# Antibody Fv substitutions against a Sporosarcina YugN-like family protein

The binder covered a mostly helical patch on a YugN-like family protein from Sporosarcina. An acidic loop with an exposed phenylalanine led into a helix bearing a serine, hydrophobic side chains and neighbouring lysines. The target's N-terminus and the end of another helix flanked this surface.

Target sequence: MDFVNTGIEELAVSLIDLEEIAKRYDLILAGQWDYERVTFDKKYTVSEGIYYLRVYGLTPNGDVGKNEAVIEFITPQLGKHYYPHGVEYGDDEFYPSFVVNDCKKTLAGLVKDLQTLNLKK

Starting Fv: VH: QVQLVQSGAEVKKPGSSVKVSCKASGGTDKRYFIHWVRQAPGQGLEWMGEIYIPNGGTDYNQRFKGRVTITADESTSTAYMELSSLRSEDTAVYYCARFEIDETVPTIDIWGQGTLVTVSS VL: DIVMTQTPLSLSVTPGQPASISCRSSQSLLTSYGDSDLHWYLQKPGQSPQLLIYEASNRASGVPDRFSGSGSGTDFTLKISRVEAEDVGVYYCMQDKGSPYTFGQGTKLEIK

Modelled complex:
């Protein structure tokens, strides 16, 4: 499930600032999969299964491994975890409405706090 | 502007089934949930379950386990709630209600007019 | 299930006077970002429920500012600063923090 029109894709922030603010929203650094990408995940453990809200960060200069890296964003996603196979983000998965609602509020709060640290214009 | 229009009142015998329809009109939204909520005469509101319209995925209140089935036809913008093995205690007004995930209100905000189902011998 | 308990269950108010309705949840409705998943609905006589307040304190569109919501976690209050005749009906709190979604028993507001 994609979360469009959150305003996050218009932001650029330092990785240090992103990690500090994301913690307030239970968005935890899940990995730096390469020098160009970083992901932050919020985990939901509910009766329907395990879900992750994922915030994707990219560095325009490919230097994600540095604390001063500038992070830009693509569309955040909610996905369902299938152990041990991974997370499925497709629209063919069922996402409980209370989880979807929490994701919307989490992203709205995150974007609001990141706006004060925005490096674009 | 968005309206939920439900099917008409029904009188049923114990042990039978009822299927109530809920048609969404007047909107352009593609990603929403339809919830079903009932109200016995002189009583409060009871959540029965939900359906995610794009993919037909459902979640049910376990109090109705095995008796409630929620379906949808996206091509007609219509959701259905079927309650089987009817008892006199199932006499109630049945409401459909909508949560639209791309709007700013983060909960159920639009309700159908209700459908009275009377179960009597 | 999260149990929602409203008090009082019935309230009779002279027009122009304030009213206050309490809702208590058996579990915290607090989210990680500081809001609570608690909503208030009004069901006027012969009508479907309508949203009044979402996330404890935000008025829905078209709701007069004499309605206000407060509280966090487990204890919530709906206040009407000056009751008008059009405010009669049954008030419900509802939580959507977790499935199943649950409502309070309702508070019937009448004009005396």
């Amino acid at each position: 499930m994609d979360f469009v029109n959150t305003g996050i894709e218009e932001l650029a922030v330092s990785l240090i600032d992103l990690e500090e603010i994301a913690k307030r929203y239970d968005l935890i650094l899940a990995g730096q999969w390469d020098y160009e990408r970083v992901t932050f995940d919020k985990k939901y453990t509910v009766s329907e299964g395990i879900y992750y809200l994922r915030v994707y960060g990219l560095t325009p200069n490919g230097d994600v491994g540095k604390n001063e890296a500038v992070i830009e964003f693509i569309t955040p996603q909610l996905g369902k975890h299938y152990y041990p196979h991974g997370v499925e983000y497709g629209d063919d998965e069922f996402y409980p409405s209370f989880v979807v609602n929490d994701c919307k509020k989490t992203l709205a709060g995150l974007v609001k706090d990141l706006q004060t640290l925005n490096l674009k214009k | 502007q968005v309206q939920l229009v439900q099917s008409g009142a029904e009188v049923k015998k114990p042990g039978s089934s009822v299927k109530v329809s809920c048609k969404a009109s007047g909107g352009t939204d593609k990603r929403y949930f339809i919830h079903w909520v009932r109200q016995a005469p002189g009583q409060g509101l009871e959540w029965m379950g939900e359906i995610y319209i794009p993919n037909g995925g459902t979640d049910y209140n376990q109090r109705f386990k095995g008796r409630v089935t929620i379906t949808a036809d996206e091509s007609t913008s219509t959701a259905y709630m079927e309650l089987s093995s009817l008892r006199s205690e199932d006499t109630a007004v049945y409401y459909c209600a909508r949560f639209e995930i791309d709007e700013t209100v983060p909960t159920i905000d639009i309700w159908g007019q209700g459908t009275l189902v009377t179960v009597s011998s | 299930d999260i149990v929602m308990t409203q008090t009082p269950l019935s309230l009779s108010v002279t027009p122009g006077q304030p009213a206050s309705i309490s809702c208590r949840s058996s579990q915290s409705l607090l989210t990680s970002y500081g809001d609570s998943d608690l909503h208030w609905y009004l069901q006027k006589p012969g009508q479907s429920p309508q949203l009044l307040i979402y996330e404890a304190s935000n008025r829905a569109s078209g709701v007069p500012d004499r309605f206000s919501g407060s509280g966090s976690g487990t204890d919530f209050t709906l206040k009407i600063s000056r009751v008008e005749a059009e405010d009669v009906g049954v008030y419900y709190c509802m939580q959507d923090k977790g499935s199943p979604y649950t409502f309070g028993q309702g508070t019937k507001l009448e004009i005396k």

Numbering is sequential along each chain and follows no antibody scheme. All structures and changes in binding were computed, and none was measured. The starting Fv served as the first running best.

## Trial 1: heavy-chain p.Pro106Arg

Following p.Pro106Arg, the binder was predicted to bind the target less tightly, and the substitution was dropped. In CDR-H3, heavy-chain Pro106 had rested against target Lys105 and made a backbone hydrogen bond to target Asn101. The variant could not be placed reliably, but a positive side chain plausibly suited this lysine-bearing stretch poorly.

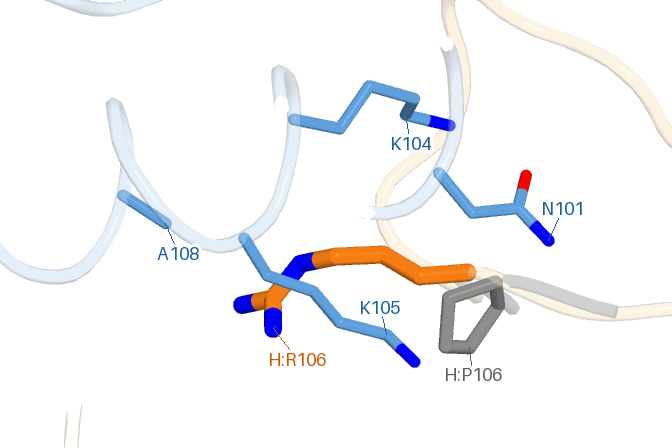
Heavy-chain p.Pro106Arg, with the old side chain in gray, the new one in orange, and target Asn101, Lys104, Lys105 and Ala108 in blue. The close-ups each come from a single predicted structure, whose polar contacts are dashed; the description keeps to bonds found in a majority of the models.

## Trial 2: heavy-chain p.Asp102Ala + light-chain p.Ser32Phe

After p.Asp102Ala + p.Ser32Phe, predicted binding was looser, and neither was kept. Heavy-chain Asp102 had only grazed target Val4 and Lys104, while light-chain Ser32 in CDR-L1 had hydrogen-bonded to target Asp26 and Lys42. A phenylalanine side chain cannot make those bonds, but the variant's pose was uncertain and the two effects could not be separated.

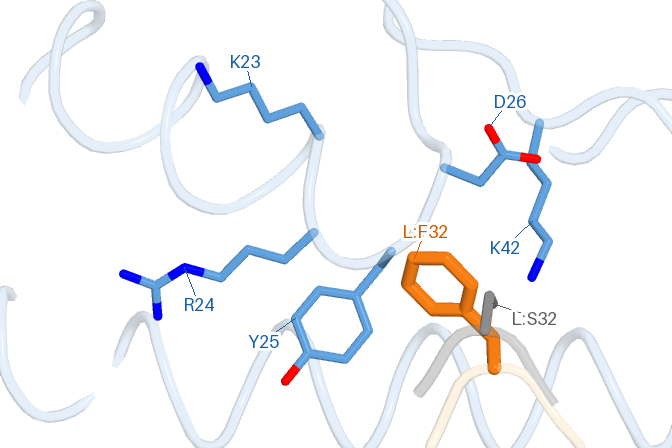
Light-chain p.Ser32Phe near target Tyr25, Asp26 and Lys42.

## Trial 3: light-chain p.Ser32Asp

The p.Ser32Asp variant lost predicted affinity and was set aside. No dependable structure emerged. Although aspartate might have paired with target Lys42, it may also have been repelled by target Asp26, whereas the neutral serine had bonded to both.

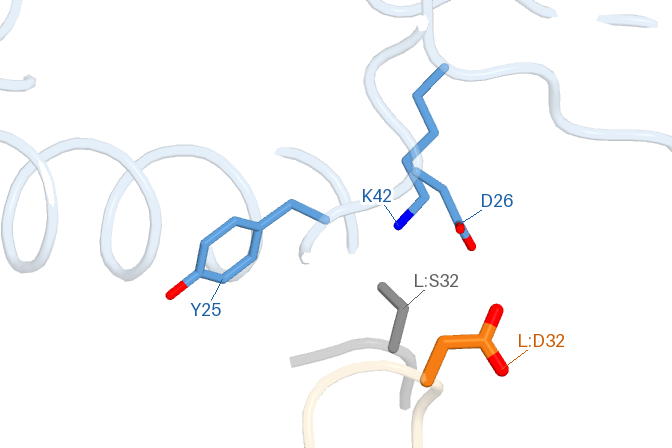
Light-chain p.Ser32Asp with target Tyr25, Asp26 and Lys42.

## Trial 4: heavy-chain p.Phe33Leu + p.Glu50Arg

Following p.Phe33Leu + p.Glu50Arg, the binder was expected to bind less tightly, so the running best stood. Heavy-chain Phe33 in CDR-H1 had covered target Phe94, Pro96, Ser97 and Val100. Heavy-chain Glu50 in CDR-H2 had touched target Phe94 and hydrogen-bonded to target Ser97. The new contacts were unresolved, and the lost ring, the reversed charge or both could have been responsible.

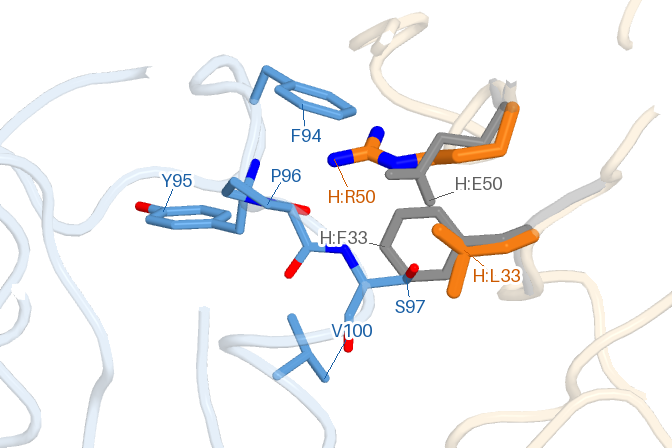
Heavy-chain p.Phe33Leu + p.Glu50Arg laid onto the earlier design's pose, with target Phe94, Pro96, Ser97 and Val100.

## Trial 5: heavy-chain p.Asp102Trp

After p.Asp102Trp, the binder was predicted to bind more loosely, and aspartate stayed. This CDR-H3 position lay at the fringe of the interface, near target Val4 and Lys104. Those faint contacts did not explain the loss, and the tryptophan variant had no trustworthy placement.

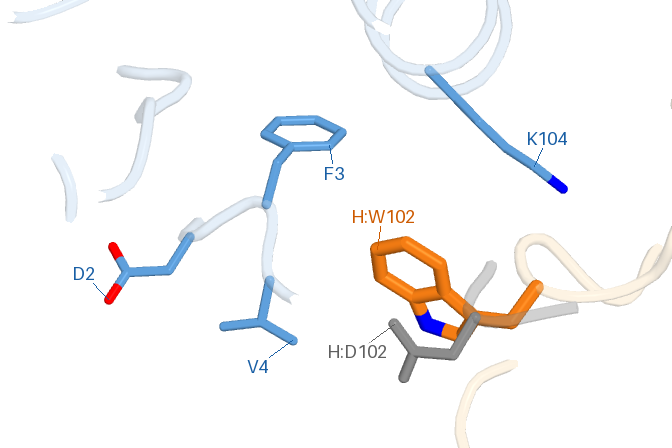
Heavy-chain p.Asp102Trp beside target Asp2, Phe3, Val4 and Lys104.

## Trial 6: heavy-chain p.Pro106Phe

The p.Pro106Phe variant gained predicted affinity and became the running best. Heavy-chain Phe106 kept the backbone hydrogen bond to target Asn101 and lay against target Lys104 as well as Lys105. Lysine has a long hydrocarbon stem on which a flat ring can rest. That added contact may have outweighed the loss of a hydrogen bond from light-chain Tyr33 to target Lys105.

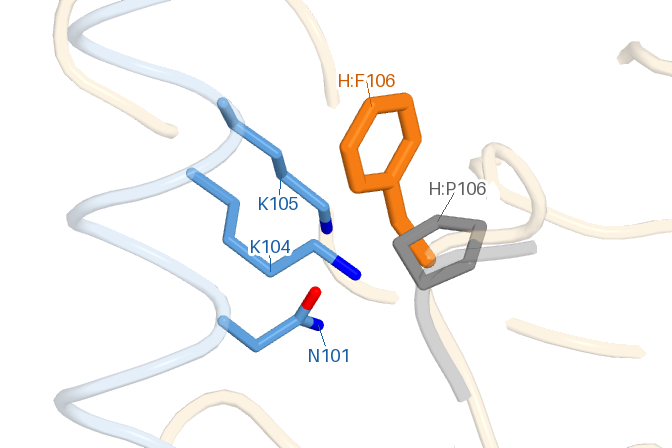
Heavy-chain p.Pro106Phe with target Asn101, Lys104 and Lys105.

## Trial 7: heavy-chain p.Gly57Val

Following p.Gly57Val, the binder was predicted to bind far less tightly, and glycine was retained. Heavy-chain Gly57 in CDR-H2 had just brushed target Phe94. The variant's geometry was uncertain, but glycine tolerates tight spaces and backbone angles that a branched valine may have been unable to accept.

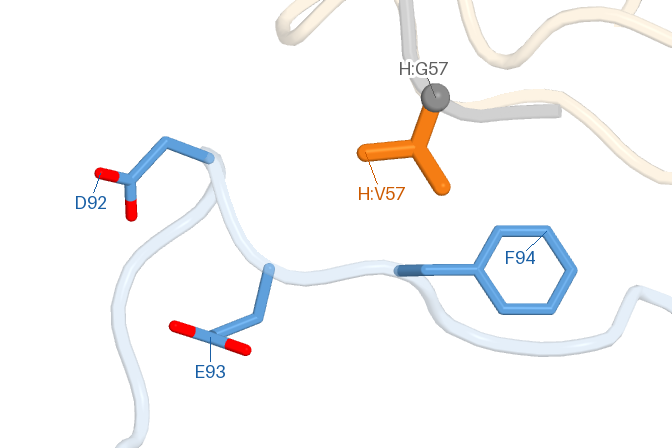
Heavy-chain p.Gly57Val near target Asp92, Glu93 and Phe94.

## Trial 8: heavy-chain p.Gly57Met

After p.Gly57Met, modelled binding was looser, and the running best was unchanged. Again there was no reliable pose. A loss even with flexible, unbranched methionine suggested that the spot beside target Phe94 had little tolerance for a side chain.

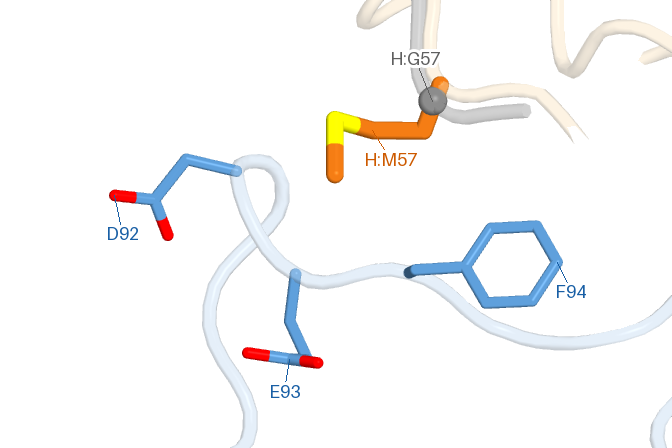
Heavy-chain p.Gly57Met near target Asp92, Glu93 and Phe94.

## Trial 9: heavy-chain p.Asp102Asn

The p.Asp102Asn variant showed a large loss of predicted affinity and was discarded. Heavy-chain Asp102 had only skimmed target Lys104, and the variant could not be positioned with confidence, so contacts gave no explanation. Asparagine keeps roughly the same shape but, like alanine and tryptophan, lacks the charge. Longer-range attraction to the target's lysines may therefore have mattered.

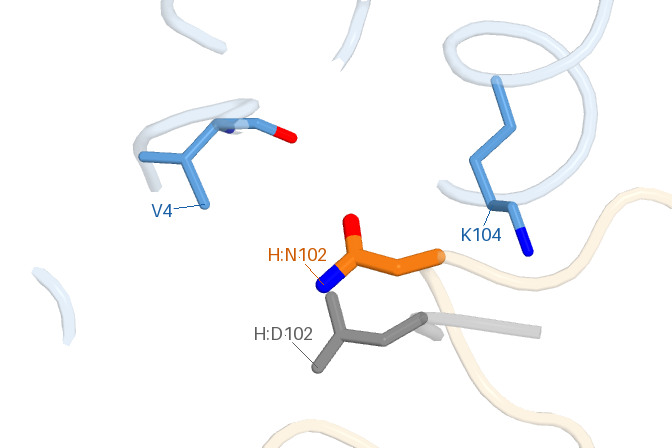
Heavy-chain p.Asp102Asn with target Val4 and Lys104.

## Trial 10: heavy-chain p.Ile101Val

Following p.Ile101Val, the binder was expected to bind far more tightly, and the substitution was carried forward. Like isoleucine, heavy-chain Val101 touched target Met1 and Val100 and made a backbone hydrogen bond to target Lys104. Nearby, the backbone of heavy-chain Val105 gained a hydrogen bond to the same lysine. The smaller side chain perhaps let CDR-H3 settle better against the helix.

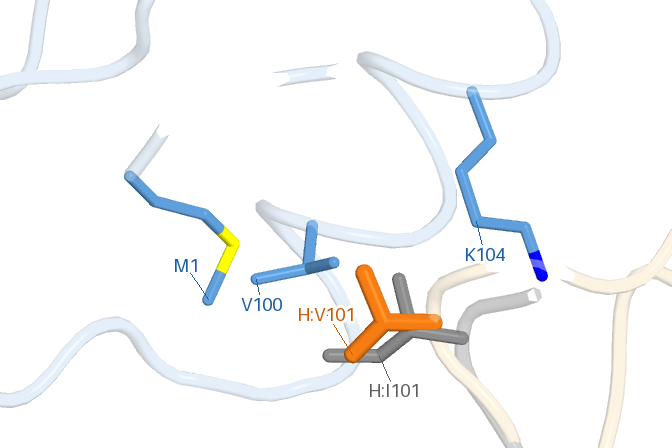
Heavy-chain p.Ile101Val with target Met1, Val100 and Lys104.

## Trial 11: heavy-chain p.Phe106Leu

After p.Phe106Leu, predicted binding was much looser, so phenylalanine remained. Leucine preserved the contacts with target Asn101, Lys104 and Lys105, but the backbone bond from heavy-chain Val105 to target Lys104 disappeared. Hydrophobicity alone seemed insufficient here, and the ring's broad face may have helped to position the loop.

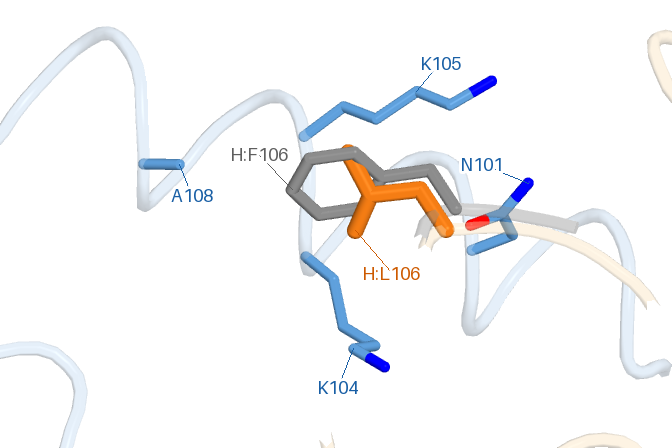
Heavy-chain p.Phe106Leu with target Asn101, Lys104, Lys105 and Ala108.

## Trial 12: heavy-chain p.Phe33Tyr + light-chain p.Tyr33Asn

The p.Phe33Tyr + p.Tyr33Asn variant gained computed affinity, and both substitutions entered the running best. Heavy-chain Tyr33 stayed against target Phe94 and Ser97, gave up contact with Pro96 and Val100, and added a hydrogen bond to the backbone of target Tyr95. Light-chain Asn33 still touched target Tyr25 and Lys105, lost contact with Thr106, and hydrogen-bonded to the Lys105 backbone.

Elsewhere, light-chain Ser32 traded its bond to target Asp26 for contact with target Tyr25, and heavy-chain Val105 lost its bond to target Lys104. The new bonds to the target's backbone may have offset these losses, though neither substitution could be credited alone.

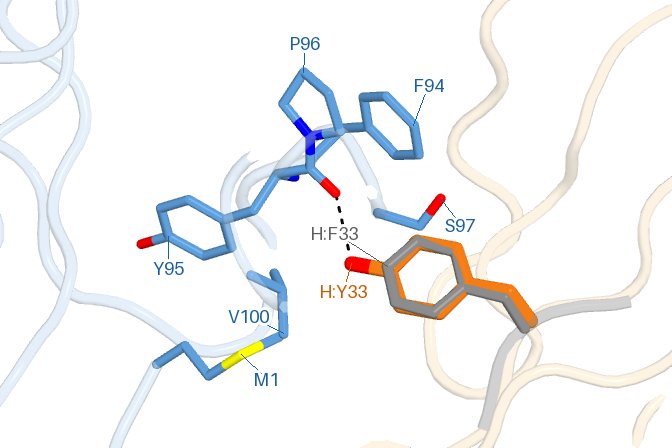
Heavy-chain p.Phe33Tyr with target Phe94, Tyr95, Pro96, Ser97 and Val100.

## Trial 13: heavy-chain p.Val101Leu

Following p.Val101Leu, the binder was predicted to bind less tightly, and valine was kept. Leucine retained the contact with target Val100 and the backbone bond to target Lys104, and it reached target Met1, which valine no longer touched. However, heavy-chain His35 lost a hydrogen bond to target Ser97. As with isoleucine, extra bulk may have impaired the fit.

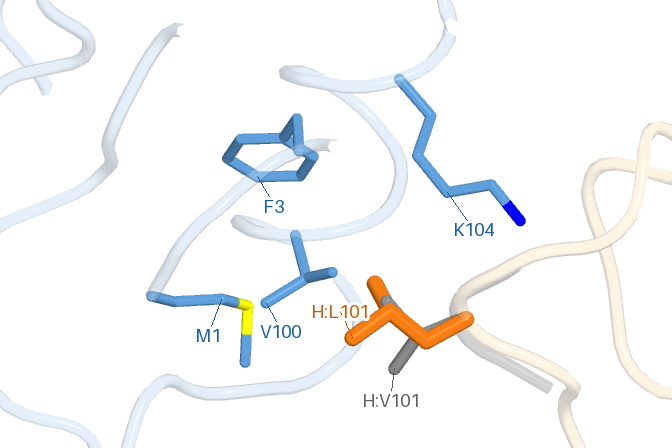
Heavy-chain p.Val101Leu with target Met1, Phe3, Val100 and Lys104.

## Trial 14: heavy-chain p.Glu50Leu

After p.Glu50Leu, modelled binding was far looser, and the substitution was dropped. Heavy-chain Glu50 had hydrogen-bonded to both the side chain and the backbone of target Ser97, whereas leucine kept only the contact with target Phe94. Heavy-chain Tyr33, His35 and Asp59 also lost interactions with target Phe94, Ser97 and Glu48, respectively. Depriving the serine of polar partners was a likely cost.

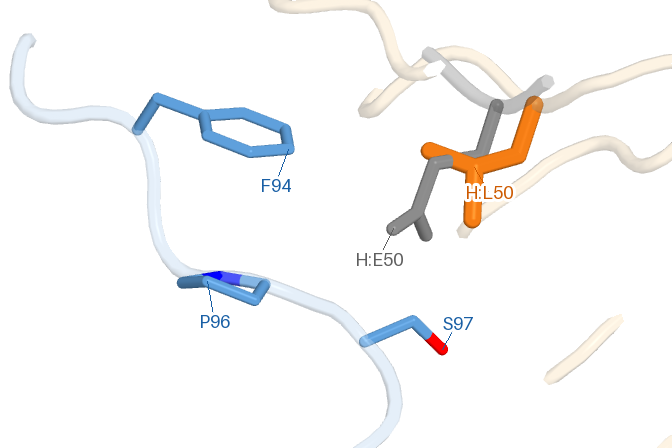
Heavy-chain p.Glu50Leu with target Phe94, Pro96 and Ser97.

## Trial 15: heavy-chain p.Asn55Asp + light-chain p.Tyr101Arg

The p.Asn55Asp + p.Tyr101Arg variant fell sharply in predicted affinity and was not kept. Heavy-chain Asp55 still touched target Asp92, but exchanged asparagine's bonds to the backbone of target Asp91 and Glu93 for bonding to that of Phe94. In CDR-L3, light-chain Arg101 still bonded to target Ser97, but lost tyrosine's packing and backbone bond at target Phe98.

Heavy-chain Tyr33, His35 and Asp59 lost the same interactions as in trial 14. Negative charge beside the acidic loop and removal of the aromatic ring were both plausible causes, which this trial could not separate.

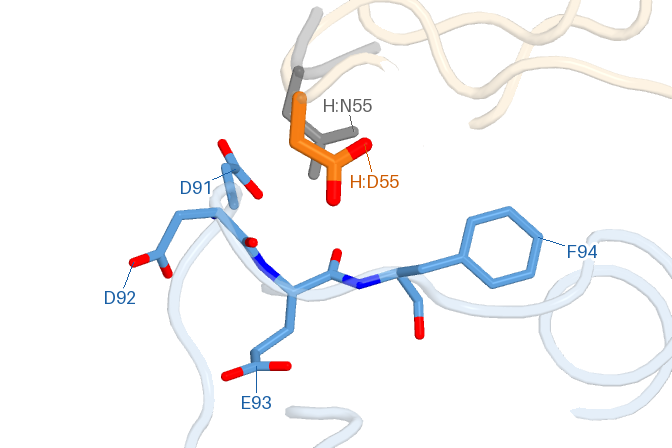
Heavy-chain p.Asn55Asp with target Asp91, Asp92, Glu93 and Phe94.

## Trial 16: heavy-chain p.Gly57Val

Following p.Gly57Val, now applied to the updated running best, the binder was expected to bind far less tightly, and glycine again stayed. Valine made fuller contact with target Phe94, but heavy-chain Tyr33 and Tyr52 lost theirs. Heavy-chain Glu50 also stopped resting against target Ser97, while light-chain Ser32 gained contact with target Asp26. The valine appeared to displace better-suited partners of the target's phenylalanine.

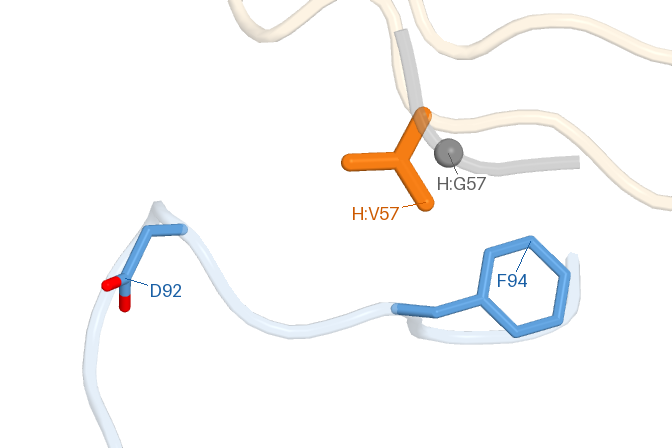
Heavy-chain p.Gly57Val with target Asp92 and Phe94.

## Trial 17: heavy-chain p.Glu100Ser

After p.Glu100Ser, the binder was predicted to bind tighter and became the running best. Both residues hydrogen-bonded to target Lys104 through the backbone, and with serine, heavy-chain Val105 regained its own backbone bond to that lysine. The benefit was probably indirect, through the shape of CDR-H3.

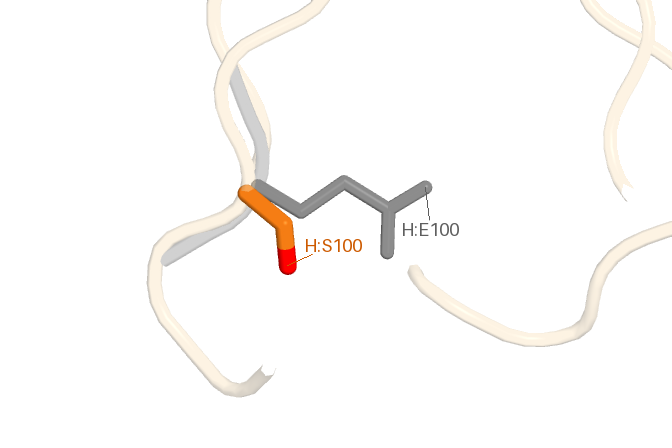
Heavy-chain p.Glu100Ser, with no target residue close enough to be drawn.

## The resulting Fv

The best design overall carried heavy-chain p.Phe33Tyr + p.Glu100Ser + p.Ile101Val + p.Pro106Phe and light-chain p.Tyr33Asn. It was predicted to bind far more tightly than the starting Fv, and its interface was modelled with confidence.

Final Fv: VH: QVQLVQSGAEVKKPGSSVKVSCKASGGTDKRYYIHWVRQAPGQGLEWMGEIYIPNGGTDYNQRFKGRVTITADESTSTAYMELSSLRSEDTAVYYCARFSVDETVFTIDIWGQGTLVTVSS VL: DIVMTQTPLSLSVTPGQPASISCRSSQSLLTSNGDSDLHWYLQKPGQSPQLLIYEASNRASGVPDRFSGSGSGTDFTLKISRVEAEDVGVYYCMQDKGSPYTFGQGTKLEIK

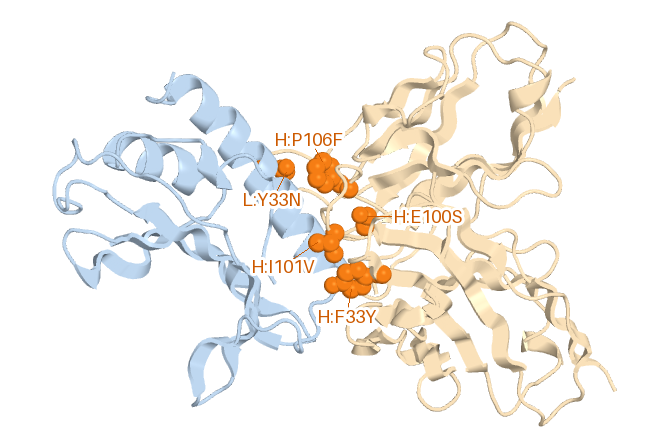
The whole final complex, with the target in pale blue, the binder in pale orange and the side chains that differ from the start as orange spheres.

## What the predictions favored

Along target Val100 to Lys105, the predictions favored a CDR-H3 whose backbone could hydrogen-bond to Lys104 and Asn101. The preferred heavy-chain residues were a small Ser100, a compact hydrophobic Val101, an acidic Asp102 and an aromatic Phe106. Light-chain Asp37 and Glu55 formed salt bridges with target Lys105 but were never varied.

Around target Phe94 to Phe98, they favored aromatic rings combined with polar partners. Heavy-chain Glu50 and His35 and light-chain Tyr101 bonded to target Ser97, while neutral heavy-chain Asn55 bonded to the backbone of the acidic loop. Heavy-chain Tyr33 and light-chain Asn33, each reaching the target's backbone, were favored as a pair. Small, neutral light-chain Ser32 suited the mixed charges of target Asp26 and Lys42.

On the heavy chain, the predictions argued against replacing Gly57, neutralizing Asp102, making position 50 nonpolar, enlarging Val101, or putting arginine or leucine at 106. An extra local contact was not enough when neighbouring residues lost theirs.